# Substitutions in a minibinder against a fungal SET domain protein

The target is a SET domain-containing protein from Dothideomycetes.

Target sequence: MGQSDRTRSGSKSTSVTPNNWPPGVVYLHQPCYSKRLQTDAAATLTFSKSDLPSTEEPRKCKGPFANVKITPIFVPSHPANGQSGLFAAQHLPPDTFILPYIGYVHGPNDLDENSDYDLSLDRELGIGVDASKMGNEARFINDYRGVSAAPNAEFRHVFVDVGKGRVEKRMGVFVLSAGKSGKRAKGIEKGREILVSYGKGFWTERMGADG

Starting minibinder sequence: SDFLNDDEKAVYEELSKKYPKLIEFKKEPMPSVKDRLKELDLSPEDLEEALMFFFFFLLPGDEDFDEDEYSDDEYDEENANHARRYIRNLLKQN

Computed backbone of the complex, before any changes:
């Protein structure tokens, strides 16, 4: 509980990486946009705050994110044994925005099919966020299978205030809701691993390929 | 379980027939399953496929997940690529 409560200057964020950040992966404080993205696609990702629906609340967030911690996993039964996971560094209440998924933002023309860190951002436009070579702490979020009976977080679109009256659409990580029965009312307790379901879409593509 | 859509049920039927011994390995941890599968002299591609199938369809937890609410933001099911790093990591361990 000895964390500093002083606000940090944003001008030094590019020189600081989180603890346990891997060598050879660039830590990003904001998305890196492919120069090959079409103008129309880029316009759907970054726009005026005044165009945001009134039901959306833009977030202010820049990493490193003190509410999470990258921790190596040394548990033989854990599917990510010998890799790392992302853990709550503080209590995270239900429905709380945790952090964005930051990486290299690309379209279909520069998709890296060998990447294990490519997260879809816009399905219709084929825009993804690839965290294999550059990204933030969210790249360490593991699937719940083999670790827990259920996920405790999920991906949702989020709008981030990037200054100068602009917002950016990103994929964000949110704590799951408490549920109608309240069974998840505690959210994610400090020290627990953040776990999502990455889904089974991999297999759907397999079944359709024989056409 | 009953939470599989029609396409996922078809994959389950196909791969259960292709890798019938995987059903016998239910309730075993992934490193143990990997060791048993290596004894079957599978091609590298088939070994990865079998482990991916086990991870997504046969591990405990998926059948216990009861989605009793939703987010209005849908995430893309094509994100399953992230699971490949577990399988590749598992296959690097001797």
């Amino acid at each position: 509980m000895g964390q500093s409560d002083r606000t940090r200057s944003g001008s030094k964020s590019t020189s600081v990486t989180p603890n346990n950040w891997p060598p050879g992966v660039v830590y990003l404080h904001q998305p890196c946009y492919s120069k090959r993205l079409q103008t129309d696609a880029a316009a759907t990702l970054t726009f005026s705050k005044s165009d945001l629906p009134s039901t959306e609340e833009p977030r202010k967030c820049k990493g490193p994110f003190a509410n999470v911690k990258i921790t190596p996993i040394f548990v033989p039964s854990h599917p990510a044994n010998g890799q790392s996971g992302l853990f709550a560094a503080q209590h995270l209440p239900p429905d709380t925005f945790i952090l964005p998924y930051i990486g290299y933002v690309h379209g279909p023309n520069d998709l890296d099919e060998n990447s294990d860190y490519d997260l879809s951002l816009d399905r219709e436009l084929g825009i993804g966020v690839d965290a294999s070579k550059m990204g933030n702490e969210a790249r360490f979020i593991n699937d719940y299978r083999g670790v827990s009976a259920a996920p405790n977080a999920e991906f949702r679109h989020v709008f981030v205030d990037v200054g100068k009256g602009r917002v950016e659409k990103r994929m964000g990580v949110f704590v799951l809701s408490a549920g109608k029965s309240g069974k998840r009312a505690k959210g994610i307790e400090k020290g627990r691993e953040i776990l999502v379901s990455y889904g089974k879409g991999f297999w759907t593509e397999r079944m359709g390929a024989d056409g | 379980s009953d939470f599989l859509n029609d396409d996922e049920k078809a994959v389950y039927e196909e791969l259960s027939k292709k890798y019938p011994k995987l059903i016998e390995f239910k309730k075993e941890p992934m490193p143990s399953v990997k060791d048993r599968l290596k004894e079957l002299d599978l091609s590298p591609e088939d070994l990865e496929e079998a482990l991916m199938f086990f991870f997504f369809f046969l591990l405990p937890g998926d059948e216990d997940f009861d989605e009793d609410e939703y987010s209005d933001d849908e995430y893309d099911e094509e994100n399953a690529n992230h699971a490949r790093r577990y399988i590749r990591n598992l296959l690097k361990q001797n």

Every structure and outcome described here comes from prediction, and none has been measured.

## The binder's fifth helix and the face around target Phe202

The first mutant, with arginine in place of the binder's Asn81, is predicted to be advantageous. In the fifth helix, the asparagine only grazes target Ser115, Asp116 and Phe202. Arginine also reaches Leu111 and Glu113, though just as lightly, and its positive charge may suit this acidic stretch. Next door, binder His82 gains a hydrogen bond to the backbone of target Asp118, while binder Ser71 loses contact with target Arg156. Arg81 is carried forward in the running best.

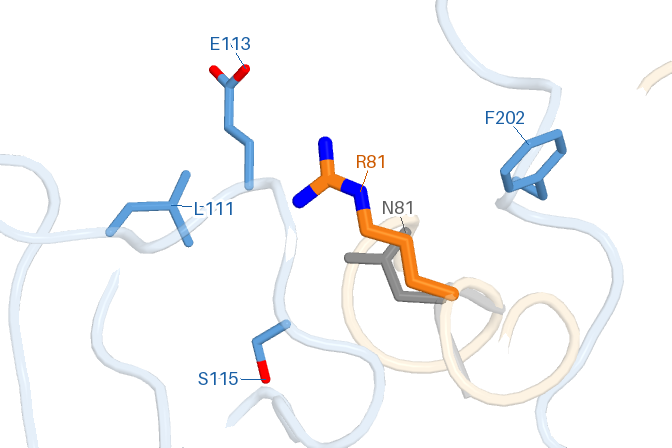
Arginine in place of binder Asn81, with the old side chain in gray, the new one in orange, and target Leu111, Glu113, Ser115 and Phe202 in blue. Only one of the repeated predictions is pictured each time, with dashes for its possible hydrogen bonds; the text counts only contacts that most of the models share.

Lysine in place of Leu22, leucine in place of Met52 and serine in place of Asp66 are together predicted to be severely damaging, and no reliable complex emerges. In the running best, Leu22 has no steady target contact, Met52 lies against target Phe202 and Trp203, and Asp66 forms a salt bridge with target Lys183. Branched leucine may fit the aromatic rings less well than flexible methionine, but the three effects cannot be separated.

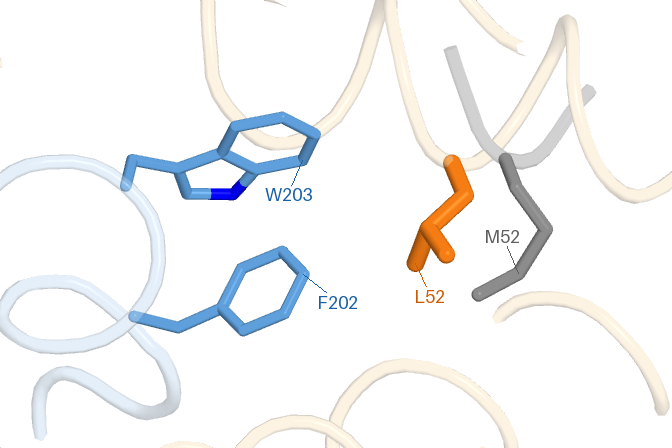
Leucine in place of binder Met52, beside target Phe202 and Trp203.

The next mutant has asparagine in place of Phe56, tyrosine in place of Phe57 and isoleucine in place of Ala80. It too is predicted to be severely damaging, leaving the binder's placement uncertain. Both phenylalanines normally rest on target Lys200 and Trp203, with Phe56 also touching Arg145 and Phe202. Ala80 sits against target Gly201 and Phe202 and makes a backbone hydrogen bond with Tyr198. Added polarity in the aromatic cluster or crowding at the alanine could each be responsible.

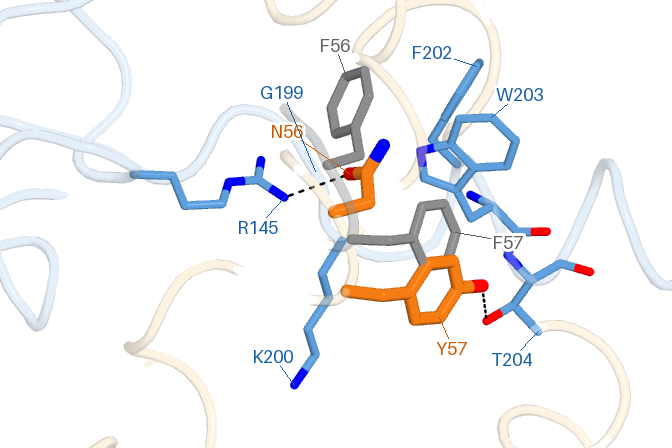
Asparagine in place of binder Phe56 and tyrosine in place of Phe57, among target Arg145, Lys200, Phe202 and Trp203.

## The binder's loops and the rim of the interface

Tryptophan in place of Lys27 is predicted to be tolerated, with no clear change. Neither side chain at this loop position holds a steady contact with the target, so the large ring has nothing there to bury itself against. The running best keeps its lysine.

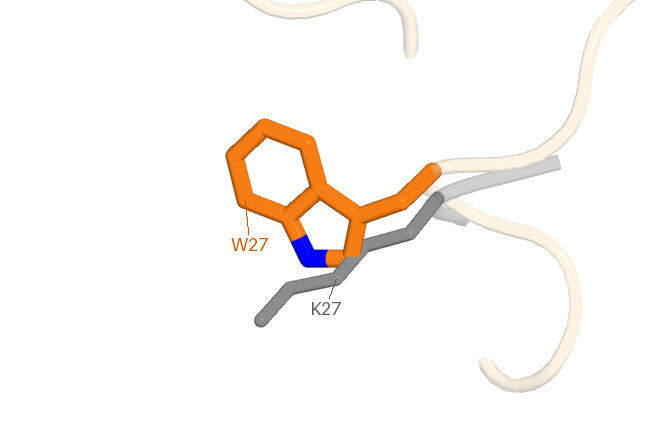
Tryptophan in place of binder Lys27, with no target residue near enough to be drawn.

With asparagine in place of Asp68, the prediction is again a tolerated, neutral substitution. This loop aspartate merely brushes target Lys180, and asparagine makes no lasting contact. Its charge apparently contributes little, and the running best is unchanged.

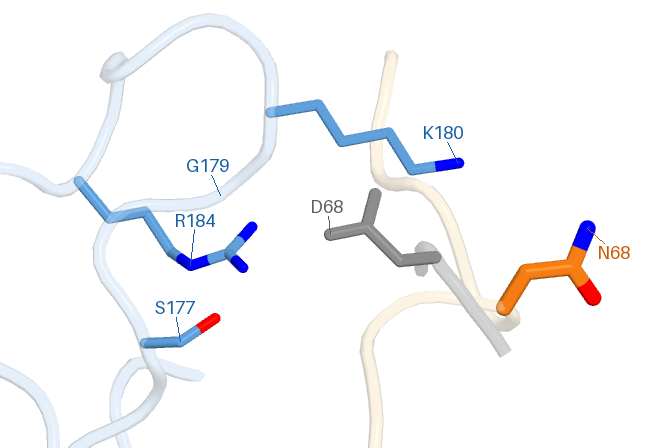
Asparagine in place of binder Asp68, near target Ser177, Gly179, Lys180 and Arg184.

Valine in place of each of Leu4, Leu59 and Glu78 is predicted to be tolerated, without net gain. Position 4 gives up a faint contact with target Lys200, and position 59 keeps target Arg145 but loses Gly146. In the fifth helix, Val78 touches target Leu119 as well as Asp118, the glutamate's partner. Small gains and losses may cancel, and none of the valines is kept.

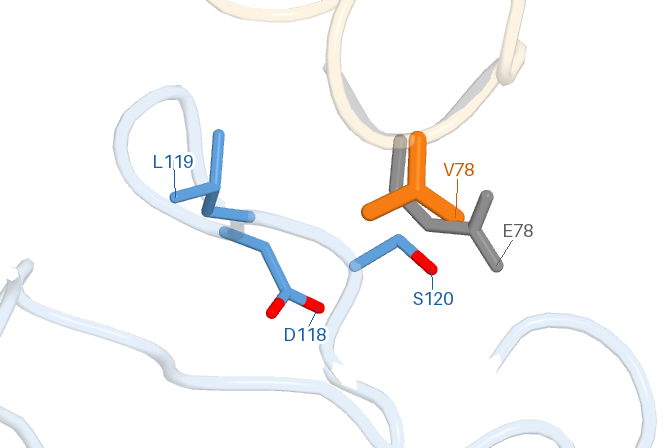
Valine in place of binder Glu78, beside target Asp118, Leu119 and Ser120.

Glutamate in place of Asp72 is likewise predicted to be tolerated and leaves matters much as they were. It preserves the charge at a loop position where neither residue steadily meets the target. Asp72 stays.

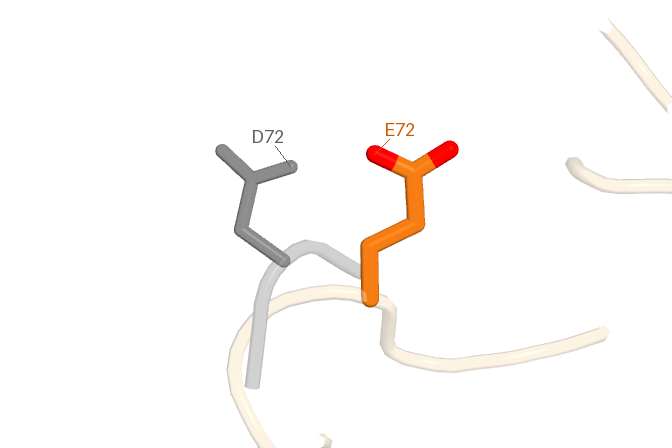
Glutamate in place of binder Asp72, with the old binder laid onto the new pose and no target residue close enough to show.

## The surfaces around target Asp143 and Trp203

Lysine in place of Tyr86 is predicted to be severely damaging. From the fifth helix, the tyrosine lies against target Pro79, Ala80, Asn142 and Asp143, hydrogen bonding to Asn142 and the backbone of Asp143. Lysine retains only a contact with Asn142, and binder His82 loses its bonds to the backbone of target Asp116 and Asp118. The site seems to need a broad ring with a polar tip, which a positive charge cannot replace even with an aspartate nearby.

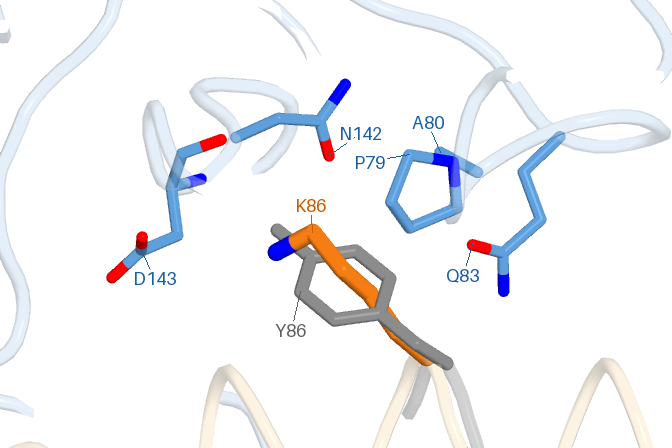
Lysine in place of binder Tyr86, among target Pro79, Ala80, Gln83, Asn142 and Asp143.

Severe damage is also predicted for threonine in place of Val11. This valine of the first helix nestles against target Trp203, Arg206 and Met207, whereas threonine only skims Trp203 and Met207. Binder Glu14 also loses its salt bridge to target Arg206. Because valine and threonine have nearly the same shape, the likely cause is a hydroxyl group where a methyl met a nonpolar surface.

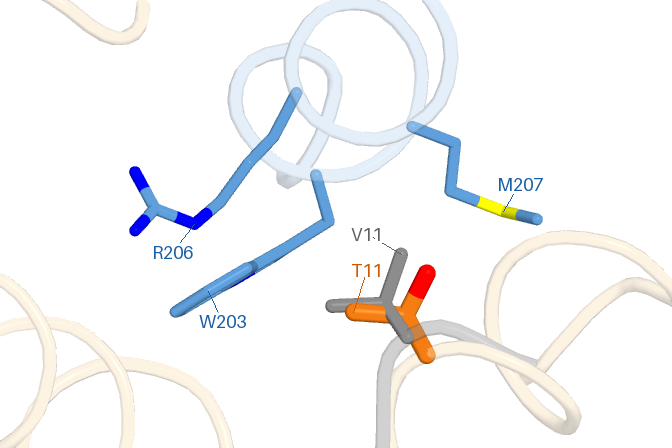
Threonine in place of binder Val11, facing target Trp203, Arg206 and Met207.

A mutant with glutamine in place of Glu49, glycine in place of Phe55 and histidine in place of Phe65 is predicted to be severely damaging and yields no dependable binding mode. Glu49 ordinarily touches target Trp203 and pairs with Arg206. Phe55 covers target Pro79, Asp143 and Arg145, and Phe65 covers Tyr144, Ala150 and Pro151. A charge and much nonpolar surface disappear at once, and glycine may weaken the fourth helix, so no single cause can be assigned.

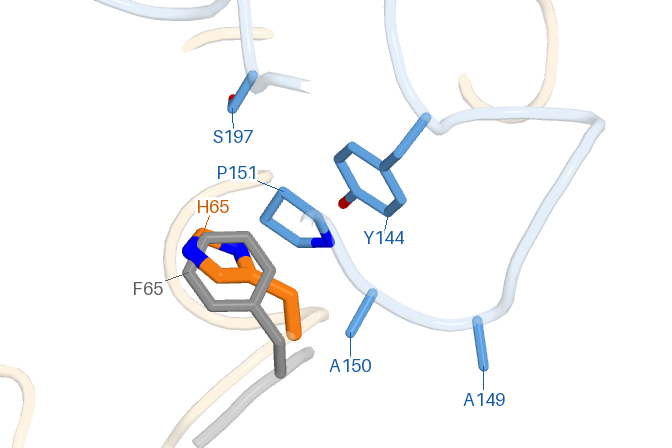
Histidine in place of binder Phe65, near target Tyr144, Ala150 and Pro151.

Asparagine in place of Glu8, leucine in place of Glu63 and aspartate in place of Asn79 are jointly predicted to be damaging. Position 8 trades target Lys200 for Trp203, and Leu63 gains only a glancing contact with target Tyr144. Asn79 touches target Leu119 and Tyr198 and hydrogen bonds to the backbone of Ser120, but aspartate, lacking a side-chain donor, barely reaches Tyr198. The binder shifts, and its Met52 and Phe53 leave target Trp203, which may account for part of the cost.

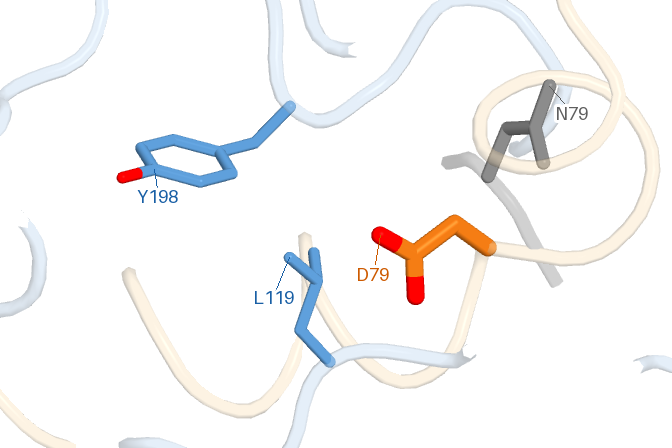
Aspartate in place of binder Asn79, near target Leu119 and Tyr198, with the old binder laid onto the new pose.

## The target's strands and the binder's long acidic loop

Combining aspartate in place of Glu63, phenylalanine in place of Tyr70 and arginine in place of Glu78 is predicted to be advantageous. Position 63 stays clear of the target, while Phe70 settles on target Glu154 and Leu176, where tyrosine had no steady contact. Glu78 had set one acid against another, target Asp118. Arginine forms a salt bridge there, lies along Leu119, Ser120 and Gly128, and hydrogen bonds to the backbone of Gly126 and Ile127.

The tolerated mutant containing Val78 hints that removing the acid is not enough, although neither mutant isolates this position and Phe70 may also contribute. All three substitutions join Arg81 in the running best.

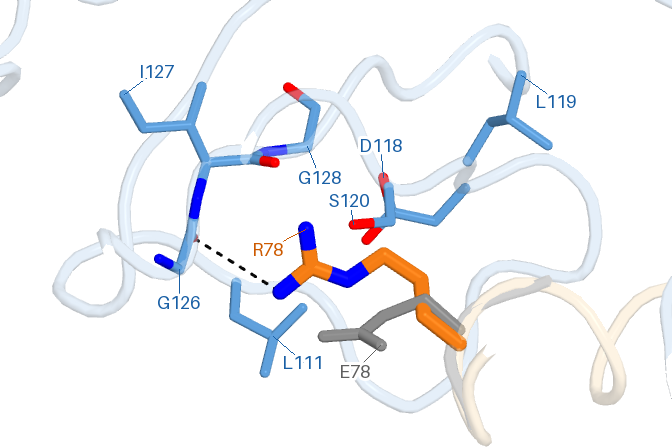
Arginine in place of binder Glu78, among target Asp118, Leu119, Ser120, Gly126, Ile127 and Gly128.

Glutamate in place of Phe65 is predicted to be damaging. The ring's contacts with target Tyr144, Ala150 and Pro151 vanish, and binder Asp62 loses its salt bridge to target Lys183. Phe65 probably anchors the loop on a nonpolar patch ill suited to a charge, a reading consistent with the earlier mutant containing His65.

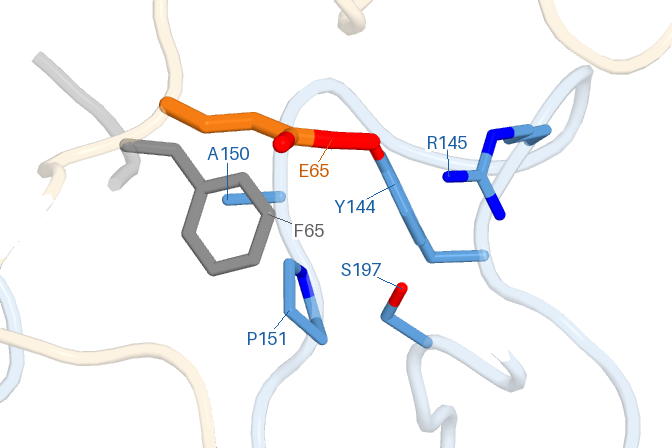
Glutamate in place of binder Phe65, near target Tyr144, Ala150 and Pro151.

For tryptophan in place of Lys27, serine in place of Pro60 and phenylalanine in place of Tyr75, the predicted effect is damaging. Trp27 now reaches target Pro79, and position 60 remains out of contact. Tyr75 rests on target Tyr198, whereas Phe75 moves to the stretch from Gly199 to Phe202. Meanwhile, binder Glu14, Met52 and Phe56 lose their respective contacts with target Arg206, Trp203 and Lys200. The new contacts apparently fail to repay these losses.

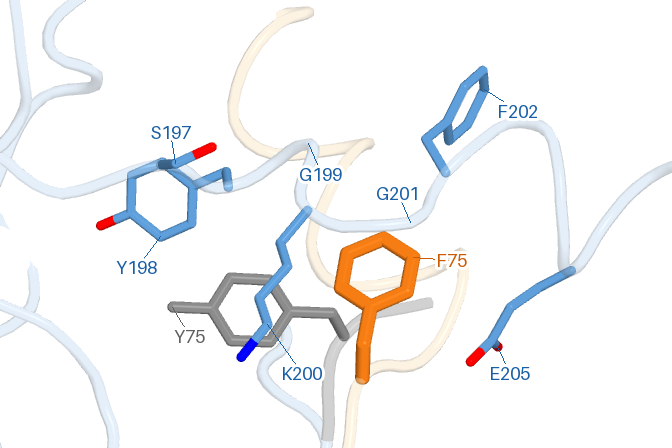
Phenylalanine in place of binder Tyr75, along target Tyr198 to Phe202.

## The flanks of the binder's fourth helix

Methionine in place of Phe55 is predicted to be severely damaging. Both side chains touch target Asp143 and Arg145, so the direct contacts do not explain the size of the effect. Neighboring Phe56 does lose contact with target Phe202. A rigid, flat ring may brace this part of the helix in a way that methionine, or the glycine tried earlier, cannot.

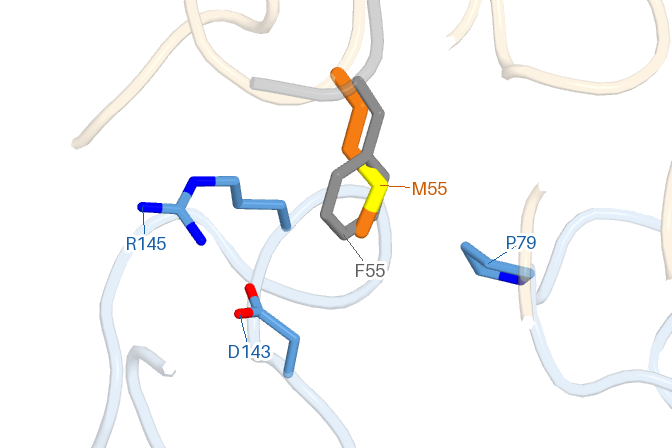
Methionine in place of binder Phe55, beside target Pro79, Asp143 and Arg145.

Lysine in place of Leu22, tryptophan in place of Lys27 and phenylalanine in place of Tyr75 make a combination predicted to be severely damaging. The binder shifts, with Trp27 on target Ser77, His78 and Pro79, and Phe75 leaving target Tyr198 for Gly201, Phe202 and Glu205. Binder Val11 comes away from target Trp203 and Met207. Position 22 never steadily touches the target, yet both mutants containing Lys22 fare very poorly, so the leucine may support the binder's own fold.

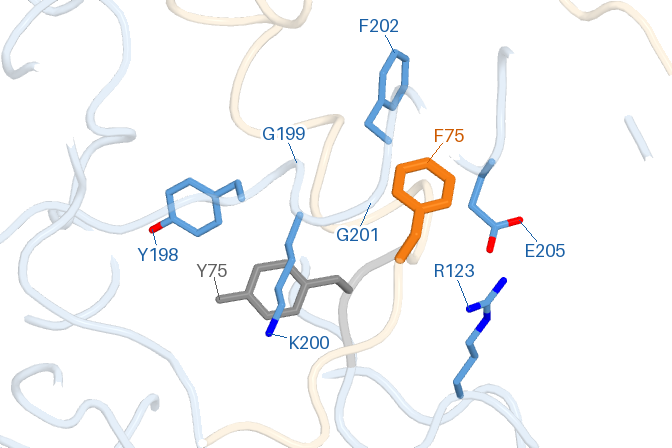
Phenylalanine in place of binder Tyr75, near target Arg123, Tyr198, Gly201, Phe202 and Glu205.

A mutant carrying lysine in place of Leu4, tryptophan in place of Lys27 and serine in place of Pro60 is predicted to be severely damaging. Position 4 loses its slight touch on target Lys200, Trp27 finds no partner, and Ser60 meets target Arg145. Binder Glu14 and Asp62 let go of target Arg206 and Ala149, respectively. These changes hardly explain so large a cost. Since Trp27 alone is tolerated in an earlier design, a loop loosened by losing proline, or a lysine brought near target Lys200, is the likelier cause.

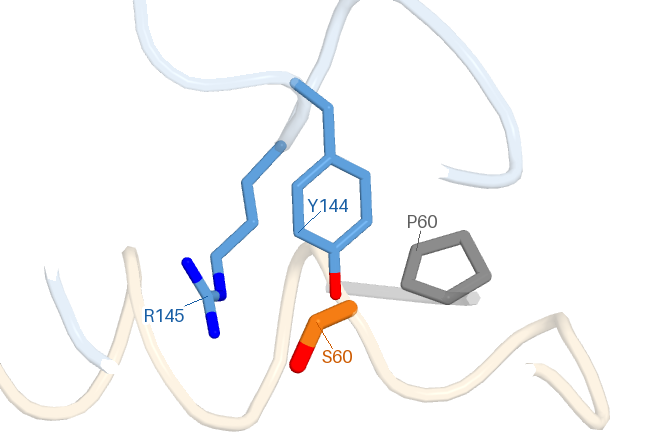
Serine in place of binder Pro60, near target Tyr144 and Arg145.

## The whole interface

The best design overall differs from the start by Asp63, Phe70, Arg78 and Arg81. It is predicted to bind better than the starting design, with a confidently modelled interface.

Final sequence: SDFLNDDEKAVYEELSKKYPKLIEFKKEPMPSVKDRLKELDLSPEDLEEALMFFFFFLLPGDDDFDEDEFSDDEYDERNARHARRYIRNLLKQN

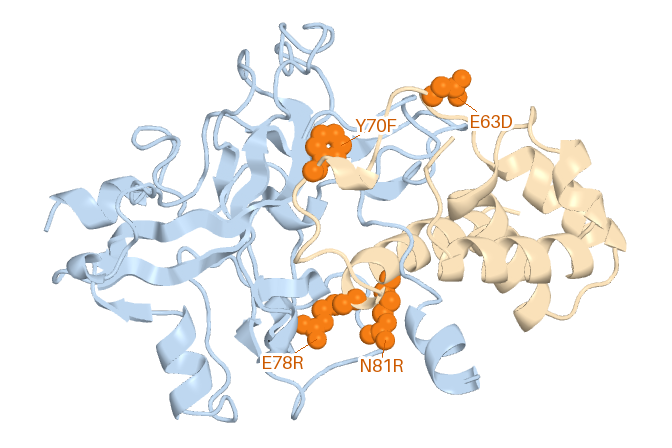
The whole final complex, with the target in pale blue, the binder in pale orange, and side chains that differ from the start as orange spheres.

The predictions favor a nonpolar cover for target Phe202, Trp203 and Met207, supplied by binder Val11, Leu15, Met52, Phe53, Phe56 and Phe57, with Glu14 and Glu49 pairing with target Arg206 at its edge. They favor aromatic rings at three further binder positions: Phe55 against target Asp143 and Arg145, Phe65 on target Tyr144, Ala150 and Pro151, and Tyr86 hydrogen bonding to target Asn142 and Asp143.

Along the target's acidic stretch from Glu113 to Asp118, the models prefer positive charges and hydrogen bond donors, provided by binder Arg78, Arg81, His82, Arg84, Arg85 and Arg88. Nearby, they support keeping binder Asn79 and a small Ala80 against target Tyr198, although these are changed only in combinations.

The predictions disfavor polar side chains at binder positions 11 and 65 and flexible replacements for the rings at 55 and 86. Changes at 27, 68 and 72 bring no predicted gain, and new contacts at the rim are a poor exchange when the binder loosens its hold around target Trp203.